# Nanobody substitutions against a Sphingobacterium XRE family regulator

The target was a DNA-binding XRE family transcriptional regulator from Sphingobacterium.

Target sequence: MKIGNTIKGLRKSQGLNQSELSEKAGITQTALSQIEGNKKFPSQNTLEAISAALGVTNAAIYIMSATVDDVPAENRETFKKVYPSLKNMLEELFIS

Starting nanobody, numbered sequentially along the chain like the target: EVQLVESGGGLVQAGGSLRLSCVASGITFFGRNTAWYRQPPGNERDWVATINYRGTYYADSVKGRFTVSRDNAKNTLYLQMNSLEPEDTATYYCWDAKKKIWGQGTLVTVSS

In silico complex, binder last:
């Protein structure tokens, strides 16, 4: 799970630079850069501030960040088949 | 086809007010992550304000002066701009995060 990649992707899709998102979320640009680079895992409060600023929830961040490596080996083929559709459905509910 | 059409721009003196409108077609604004951006003459497009289902957000340069809102019955996003300064001179654009589309823009000129 790499939530930094998801946060960076959402930020860029909204046309925001790091300074603007960090301002929006009430954190430092350095903290945001470290989080987006997967160098630090955000606290629950920091993640909530970022997700609120992006118009999503913590749950949406986690769901969009899931990879096949997060799944037990016996379920990975099922994950590959199901997750793209499930992710799209959840994005429709939690984004926009 | 999804379209965003901005209006309400014009010439205004410093200290004045304008209200910009963005009418959407092909989508419903209710609950969407939408924003206003502006492009000053000869400069890059800058973020101004966002409204999403979690709340409203503003760039520091416009906080306390600008208010973003929406009228769901008219499918319209608004930007109320008060205490305008010459530095607010720009083409203002409406943007929808999910469709990743821009309007054509409306020019605001603030004279001193």
């Amino acid at each position: 799970m790499k939530i930094g990649n998801t946060i960076k992707g959402l930020r860029k899709s909204q046309g925001l630079n790091q300074s603007e998102l960090s301002e929006k979320a009430g954190i430092t640009q350095t903290a945001l850069s470290q989080i987006e680079g997967n160098k630090k895992f955000p606290s629950q409060n920091t993640l909530e501030a970022i997700s609120a600023a992006l118009g999503v929830t913590n749950a949406a961040i986690y769901i969009m960040s899931a990879t096949v490596d997060d799944v037990p080996a016996e379920n990975r083929e099922t994950f590959k088949k199901v997750y793209p559709s499930l992710k799209n459905m959840l994005e429709e509910l939690f984004i926009s | 086809e999804v379209q965003l059409v901005e209006s309400g721009g014009g010439l205004v003196q410093a200290g004045g007010s304008l209200r910009l409108s963005c009418v959407a077609s092909g989508i419903t604004f209710f609950g969407r992550n939408t924003a206003w951006y502006r492009q000053p003459p000869g400069n890059e497009r800058d973020w101004v304000a966002t409204i999403n289902y979690r709340g409203t957000y503003y760039a520091d340069s416009v906080k306390g002066r600008f208010t973003v809102s929406r009228d769901n019955a008219k499918n319209t996003l608004y930007l109320q701009m008060n205490s305008l300064e010459p530095e607010d001179t720009a083409t203002y654009y409406c943007w929808d995060a999910k469709k990743k589309i821009w309007g054509q823009g409306t020019l605001v000129t603030v004279s001193s």

Nothing was measured in a lab; all structures and effects were computed predictions.

1. The predicted annotation for A59R was affinity-enhancing. In CDR2, Ala59 had only grazed target Glu23, while the longer arginine also reached toward target Glu20, and framework Tyr37 gained contact with target Leu16. A positive charge probably suited this acidic stretch of helix, although no salt bridge appeared. The mutant became the working design.

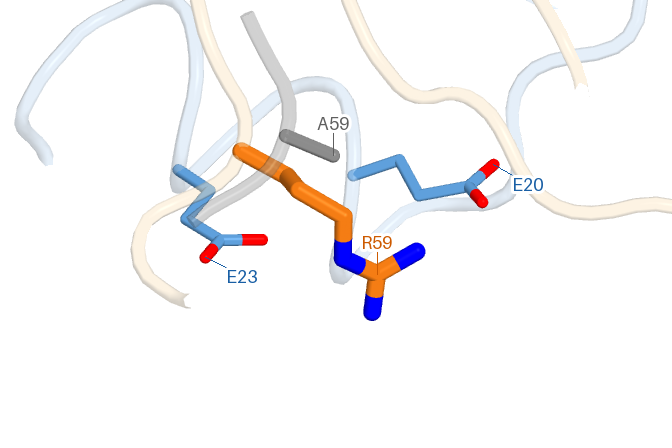
A59R beside target Glu20 and Glu23, with the old side chain gray, the new one orange and target residues blue. In every panel, a dashed line is a polar contact in that particular model; the description keeps to bonds found in a majority of the models.

2. The Y57R/R59E mutant was dropped, as it was predicted to bind far worse than the working design. In CDR2, Tyr57 had rested against target Lys24 and Ala53 and hydrogen-bonded to the backbone of target Ala52. The mutant could not be placed reliably. Either substitution may have caused repulsion: Arg57 near target Lys24, or Glu59 near target Glu20 and Glu23.

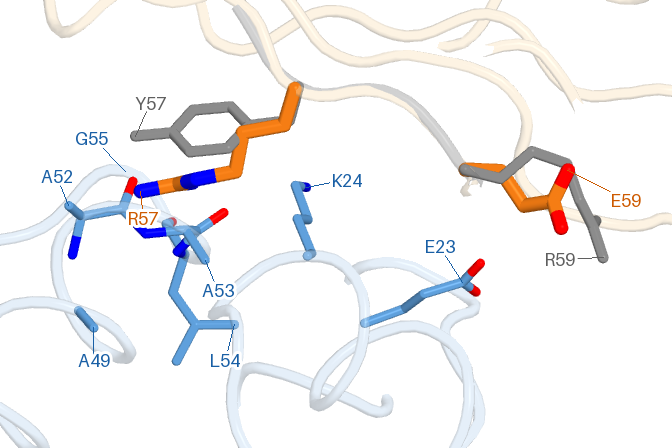
Y57R/R59E laid onto the earlier pose, with target Glu23, Lys24, Ala49 and Ala52 to Gly55.

3. Carrying R54A/K98R, the binder was impaired in predicted binding relative to the working design, which was retained. In CDR2, Ala54 kept contact with target Ala52 but lost the arginine's salt bridge to target Glu48, contact with Gly55 and hydrogen bond to the Val56 backbone. Binder Tyr53 bonded to that backbone instead, and binder Tyr37 left target Leu16. In CDR3, Arg98 preserved the lysine's salt bridge to target Glu92 and contact with Ser96. Neither substitution could be blamed alone.

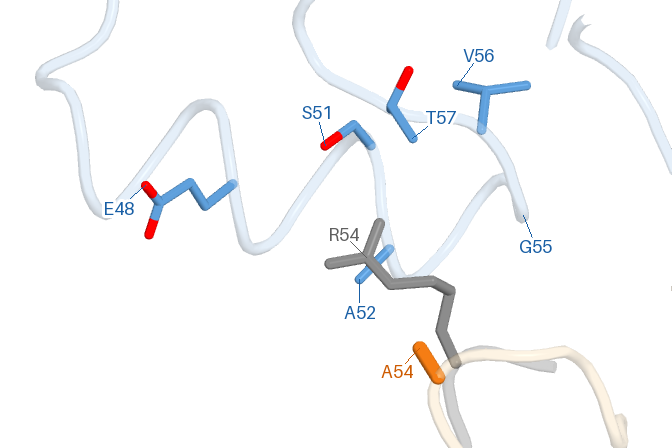
R54A with target Glu48, Ala52, Gly55, Val56 and their neighbours.

4. N33H/K98R was annotated as roughly affinity-neutral in the prediction and was not carried forward. In CDR1, Asn33 had hydrogen-bonded to the backbone of target Leu54. Histidine kept that bond, lay against the target's Leu54–Gly55 segment, and added bonds to target Gln14 and the Gly55 backbone. Binder Arg98 added a bond to the target's Ile95 backbone. Losses in CDR2 may have offset these gains: Asn52 and Arg54 left target Gly55, and the bond to target Val56 passed from Arg54 to Tyr53.

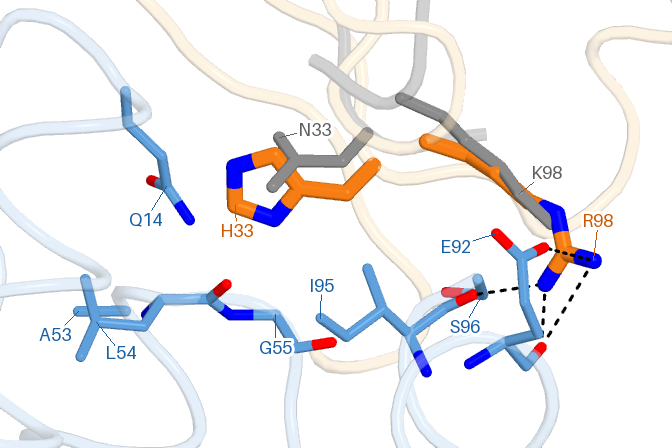
N33H/K98R among target residues including Gln14, Leu54, Gly55, Glu92 and Ile95.

5. The R54A/K100S mutant was a keeper, expected to bind better, and became the working design. Binder Ala54 again gave up the salt bridge to target Glu48 and touched only Ala52, while binder Tyr53 settled against target Val56 and bonded to its backbone. In CDR3, Ser100 skimmed target Ser13 just as the lysine had. The contrast with mutant 3 suggested that replacing Lys100, keeping Lys98, or both had mattered, but the contacts did not show why.

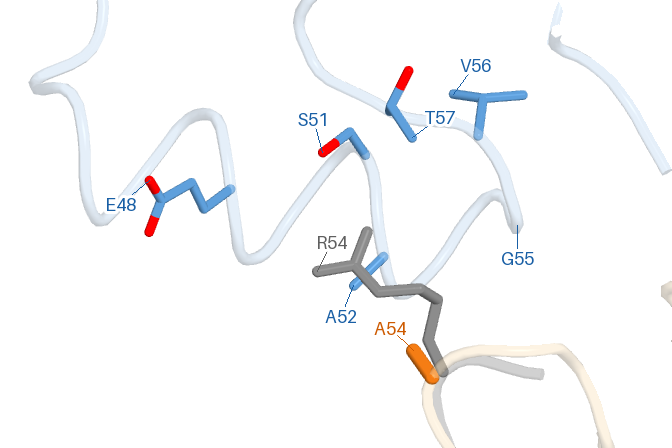
R54A with target Glu48, Ser51, Ala52 and Gly55 to Thr57.

6. With N52Y, modelled binding was severely impaired, and the working design stood. In CDR2, Asn52 had hydrogen-bonded to the backbone of target Ala52 and sat against Gly55. No dependable complex emerged with tyrosine, whose ring was probably too large for a site so close to the target's main chain.

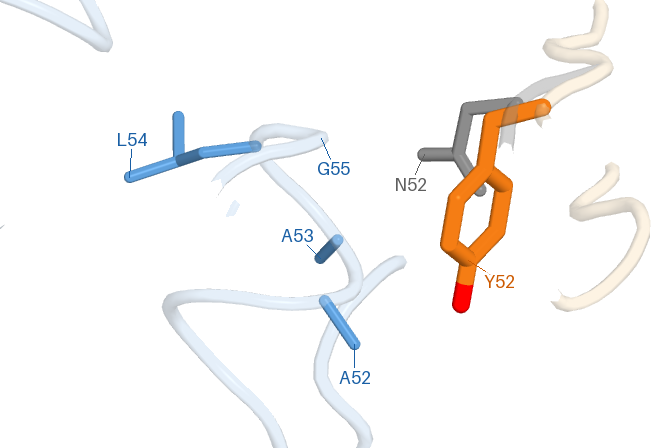
N52Y overlaid on the earlier pose, beside target Ala52 to Gly55.

7. The computed annotation for R59K was affinity-reducing, so arginine stayed. In the working design, binder Arg59 now formed a salt bridge with target Glu20, and lysine did the same. Elsewhere, a main-chain hydrogen bond between binder Asn33 and target Ser96 disappeared. Charge alone seemed insufficient, and arginine's broad guanidinium group may have engaged the glutamate better.

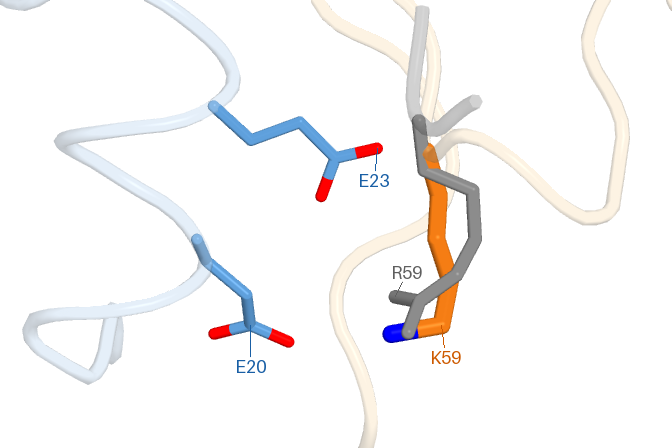
R59K next to target Glu20 and Glu23.

8. The T50E/Y57Q mutant was discarded, with far worse predicted binding. Both of these CDR2 positions had lain against target Lys24, and Thr50 had also hydrogen-bonded to it. Glutamate might in principle have paired with that lysine, but the mutant had no convincing bound arrangement. Crowding a charge into the threonine's place, losing the aromatic ring, or both could have been responsible.

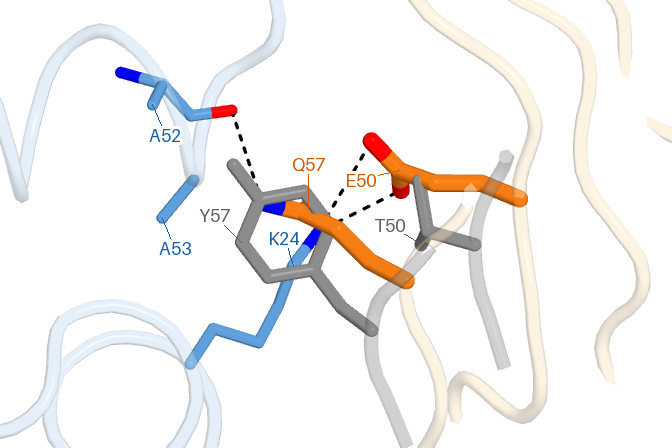
T50E/Y57Q with target Lys24, Ala52 and Ala53.

9. Carrying G31I/Y57N, the binder was predicted to be greatly impaired relative to the working design and was set aside. The backbone of CDR1 Gly31 had hydrogen-bonded to target Ser96. Branched isoleucine may have distorted that loop, while asparagine offered little to replace the ring of Tyr57 against target Lys24 and Ala53. The mutant's placement was too uncertain to show either effect.

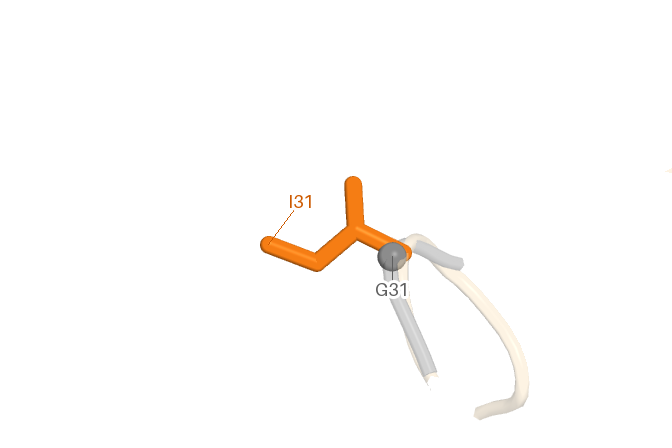
G31I laid onto the earlier pose, with no target residue near enough to draw.

10. S100E was annotated as strongly affinity-reducing by prediction and was not kept. Binder Ser100 had made only marginal contact with target Ser13, so lost contacts hardly explained why no trustworthy complex was found. One possibility was repulsion from the acidic region around target Glu92, where nearby binder Lys98 sat.

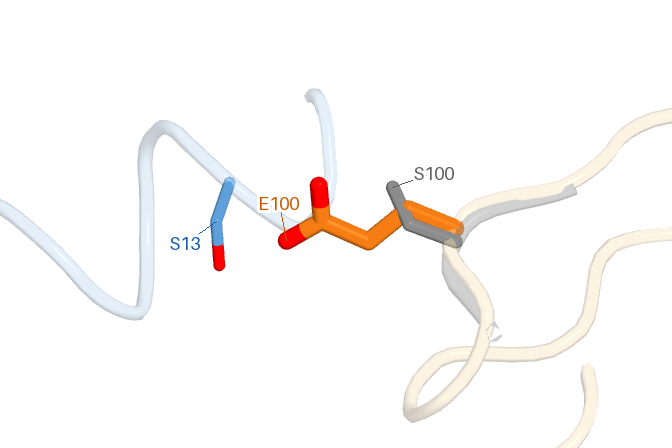
S100E superimposed on the earlier pose, near target Ser13.

11. The Y57M/S100R mutant was dropped, being expected to bind worse. Binder Met57 covered target Lys24, Ala52 and Ala53 but lacked the tyrosine's hydrogen bond to the Ala52 backbone. Binder Arg100 brushed target Ser13, as serine had, and also Glu91, without forming a salt bridge. A flexible chain may have been a poorer fit than a ring, or a long cation at binder position 100 may have been unfavourable.

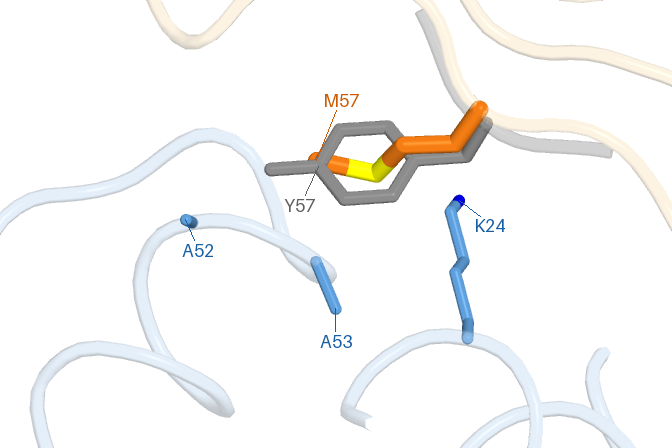
Y57M against target Lys24, Ala52 and Ala53.

12. With N33M, computed binding fell far below that of the working design, which was unchanged. Binder Asn33 had hydrogen-bonded to the backbone of target Leu54 and, through its own main chain, to that of Ser96. The methionine mutant had no well-defined position on the target. Since histidine had kept the Leu54 bond in mutant 4, the site appeared to need a hydrogen-bonding side chain.

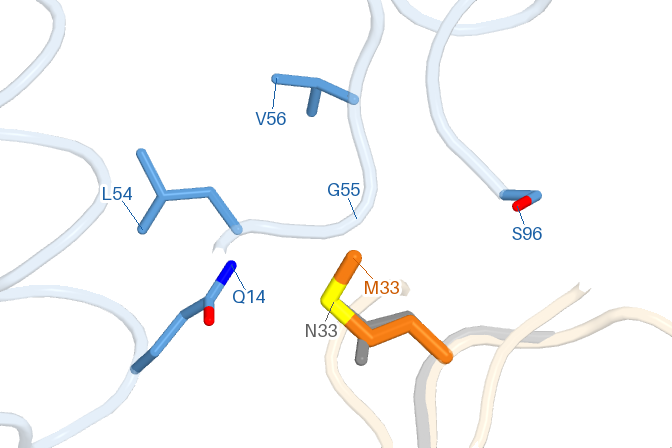
N33M laid onto the earlier pose, with target Gln14, Leu54, Gly55, Val56 and Ser96.

13. The predicted annotation for G31D/N52G was strongly affinity-reducing, and the pair was rejected. No reliable binding mode remained. Glycine at binder position 52 removed the amide that had sat by target Ala52 and Gly55. Aspartate added charge and restricted the backbone where binder Gly31 had bonded to target Ser96. Their contributions could not be separated.

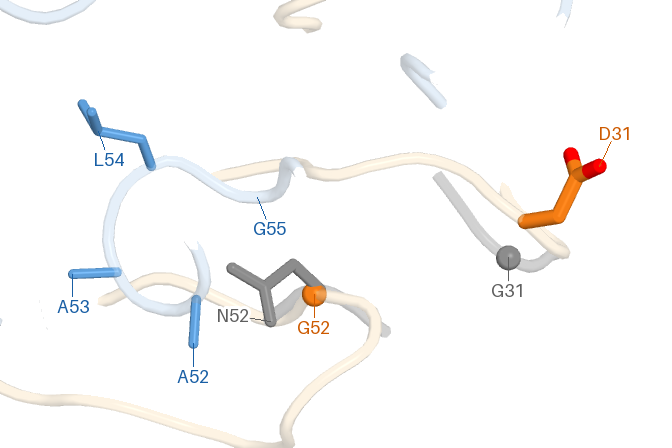
G31D/N52G overlaid on the earlier pose, with target Ala52 to Gly55.

14. The Y57F/W95H mutant was kept as the new working design, with better predicted binding. Binder Phe57 lay across target Lys24, Ala52 and Ala53, suggesting that the tyrosine's hydrogen bond had been dispensable. In CDR3, Trp95 had pressed against target Gln14, whereas the smaller histidine only grazed Ser13 and Gln14. Binder Ala97 now met target Gln14 and binder Lys98 met target Ile95, although the main-chain bond from binder Asn33 to target Ser96 was lost. Either substitution could have supplied the gain.

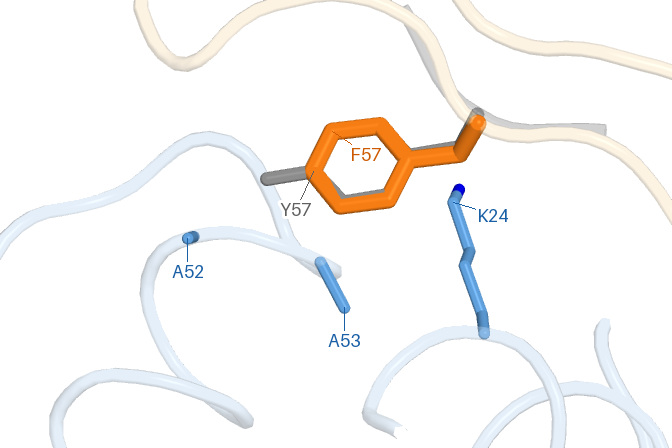
Y57F beside target Lys24, Ala52 and Ala53.

15. Carrying S100G, the binder was essentially unchanged in predicted binding, and the working design retained serine. Glycine lost the faint contact with target Ser13 and made no consistent one in its place. The serine hydroxyl therefore seemed to contribute little, and being small and uncharged probably mattered more here.

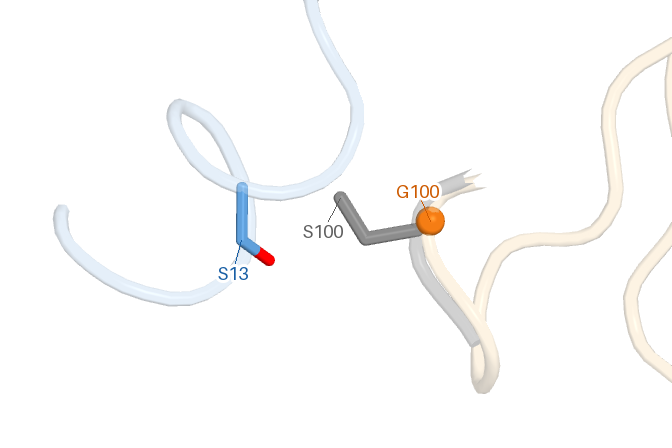
S100G near target Ser13.

16. F57W was annotated as strongly affinity-reducing in the model, so phenylalanine stayed. Binder Trp57 covered the same target residues, Lys24, Ala52 and Ala53, and even added a hydrogen bond to the Lys24 backbone. The contacts did not explain the decline, though the larger indole may have fitted the patch less comfortably.

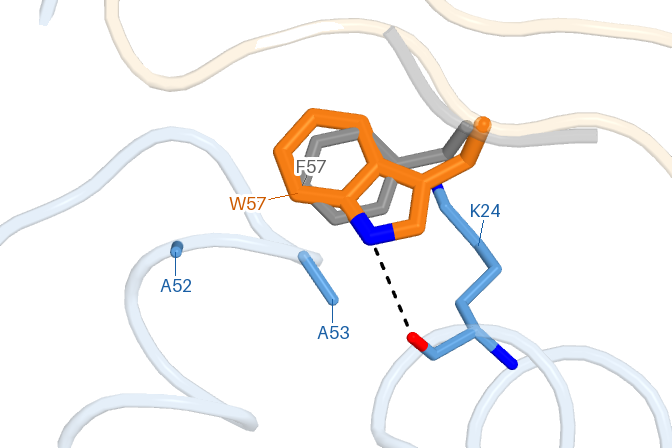
F57W with target Lys24, Ala52 and Ala53.

17. The N52Q/R59H mutant was dropped, as it was modelled to bind far worse and could not be positioned with confidence. Glutamine's extra methylene may have pushed the amide beyond the spot where binder Asn52 had bonded to the target's Ala52 backbone. Histidine, shorter and mostly neutral, was also unlikely to reproduce the salt bridge from binder Arg59 to target Glu20.

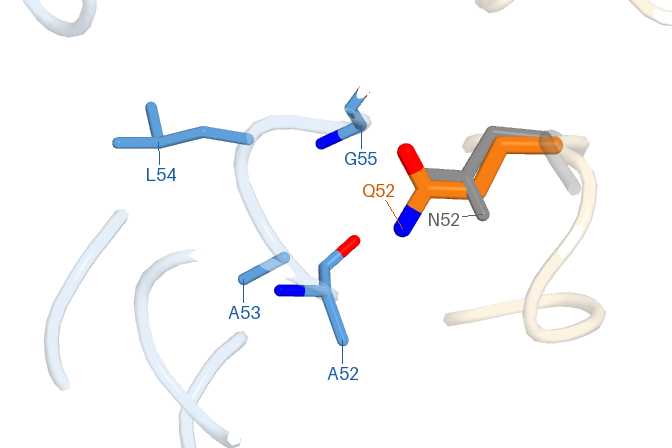
N52Q superimposed on the earlier pose, beside target Ala52 to Gly55.

18. With F57Q/A97G, the binder was heavily impaired in expected binding, and the working design was retained. Glutamine replaced the ring that had covered target Lys24, Ala52 and Ala53, and glycine removed the CDR3 methyl group next to target Gln14. No credible complex was obtained, possibly because both regions lost nonpolar contact.

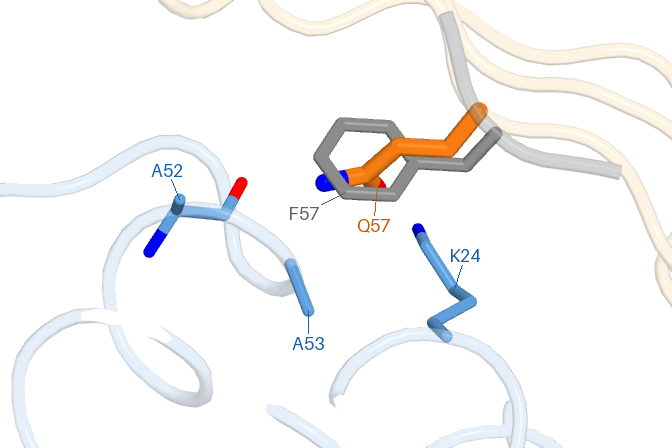
F57Q next to target Lys24, Ala52 and Ala53.

19. The computed annotation for A54R/R59A was affinity-reducing, and neither reversion was adopted. Binder Arg54 recovered its salt bridge to target Glu48, its contact with Gly55 and its bond to the Val56 backbone, while binder Tyr53 lost its hold on Val56. Binder Ala59 gave up the salt bridge to target Glu20 and merely skimmed Glu23. Mutant 1 pointed to the loss of Arg59 as a likely contributor.

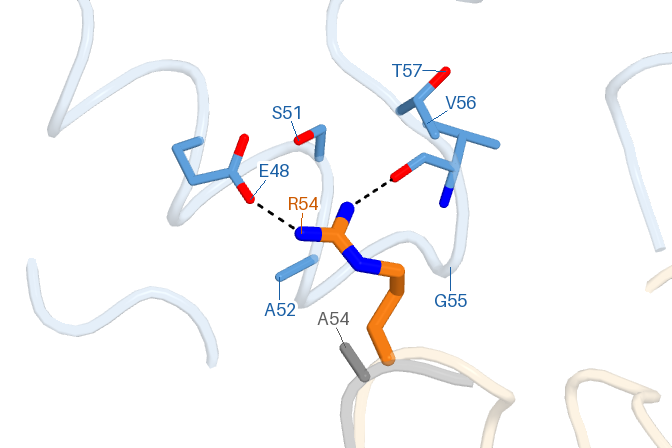
A54R with target Glu48, Ala52, Gly55, Val56 and their neighbours.

The best design overall was mutant 14, which carried R54A/Y57F/A59R/W95H/K100S relative to the start. It was predicted to bind far better than the starting nanobody, with moderate confidence in its modelled interface.

Final sequence: EVQLVESGGGLVQAGGSLRLSCVASGITFFGRNTAWYRQPPGNERDWVATINYAGTFYRDSVKGRFTVSRDNAKNTLYLQMNSLEPEDTATYYCHDAKKSIWGQGTLVTVSS

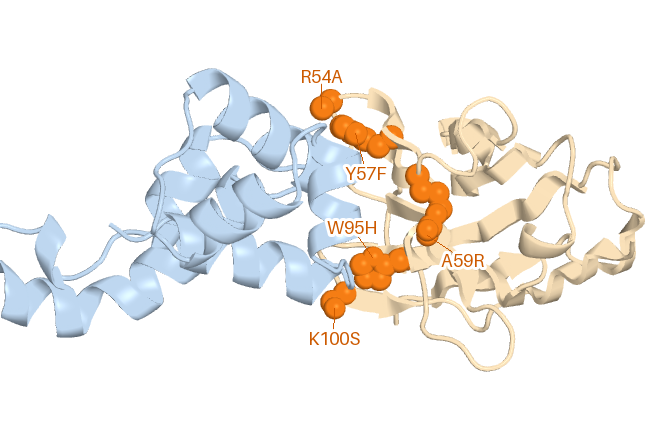
The final complex, with the target pale blue, the binder pale orange and side chains that differ from the start as orange spheres.

The predictions favoured an interface built around CDR2, with a six-membered aromatic ring at binder position 57 over target Lys24, Ala52 and Ala53. Tryptophan there was far worse, and methionine, arginine, glutamine and asparagine all appeared in poorer mutants, though always with a second substitution. At binder position 59, facing target Glu20, arginine was preferred to lysine or alanine. The target backbone from Ala52 to Gly55 suited compact hydrogen-bonding partners, binder Asn52 and Asn33.

The remaining contacts of the best design included binder Thr50 on target Lys24 and binder Tyr53 on target Val56. Framework Tyr37 and Trp47 covered target Leu16, while CDR3 Ala97 and Lys98 met target Gln14 and Glu92, respectively. None of these binder residues was varied alone. Binder position 100 did best with a small, uncharged residue, and position 54 did not need a salt bridge.

The predictions argued against bulk at binder position 52, a nonpolar chain at 33 and negative charge at 100. They also gave reason to distrust a substitution chosen only because it added a hydrogen bond or salt bridge.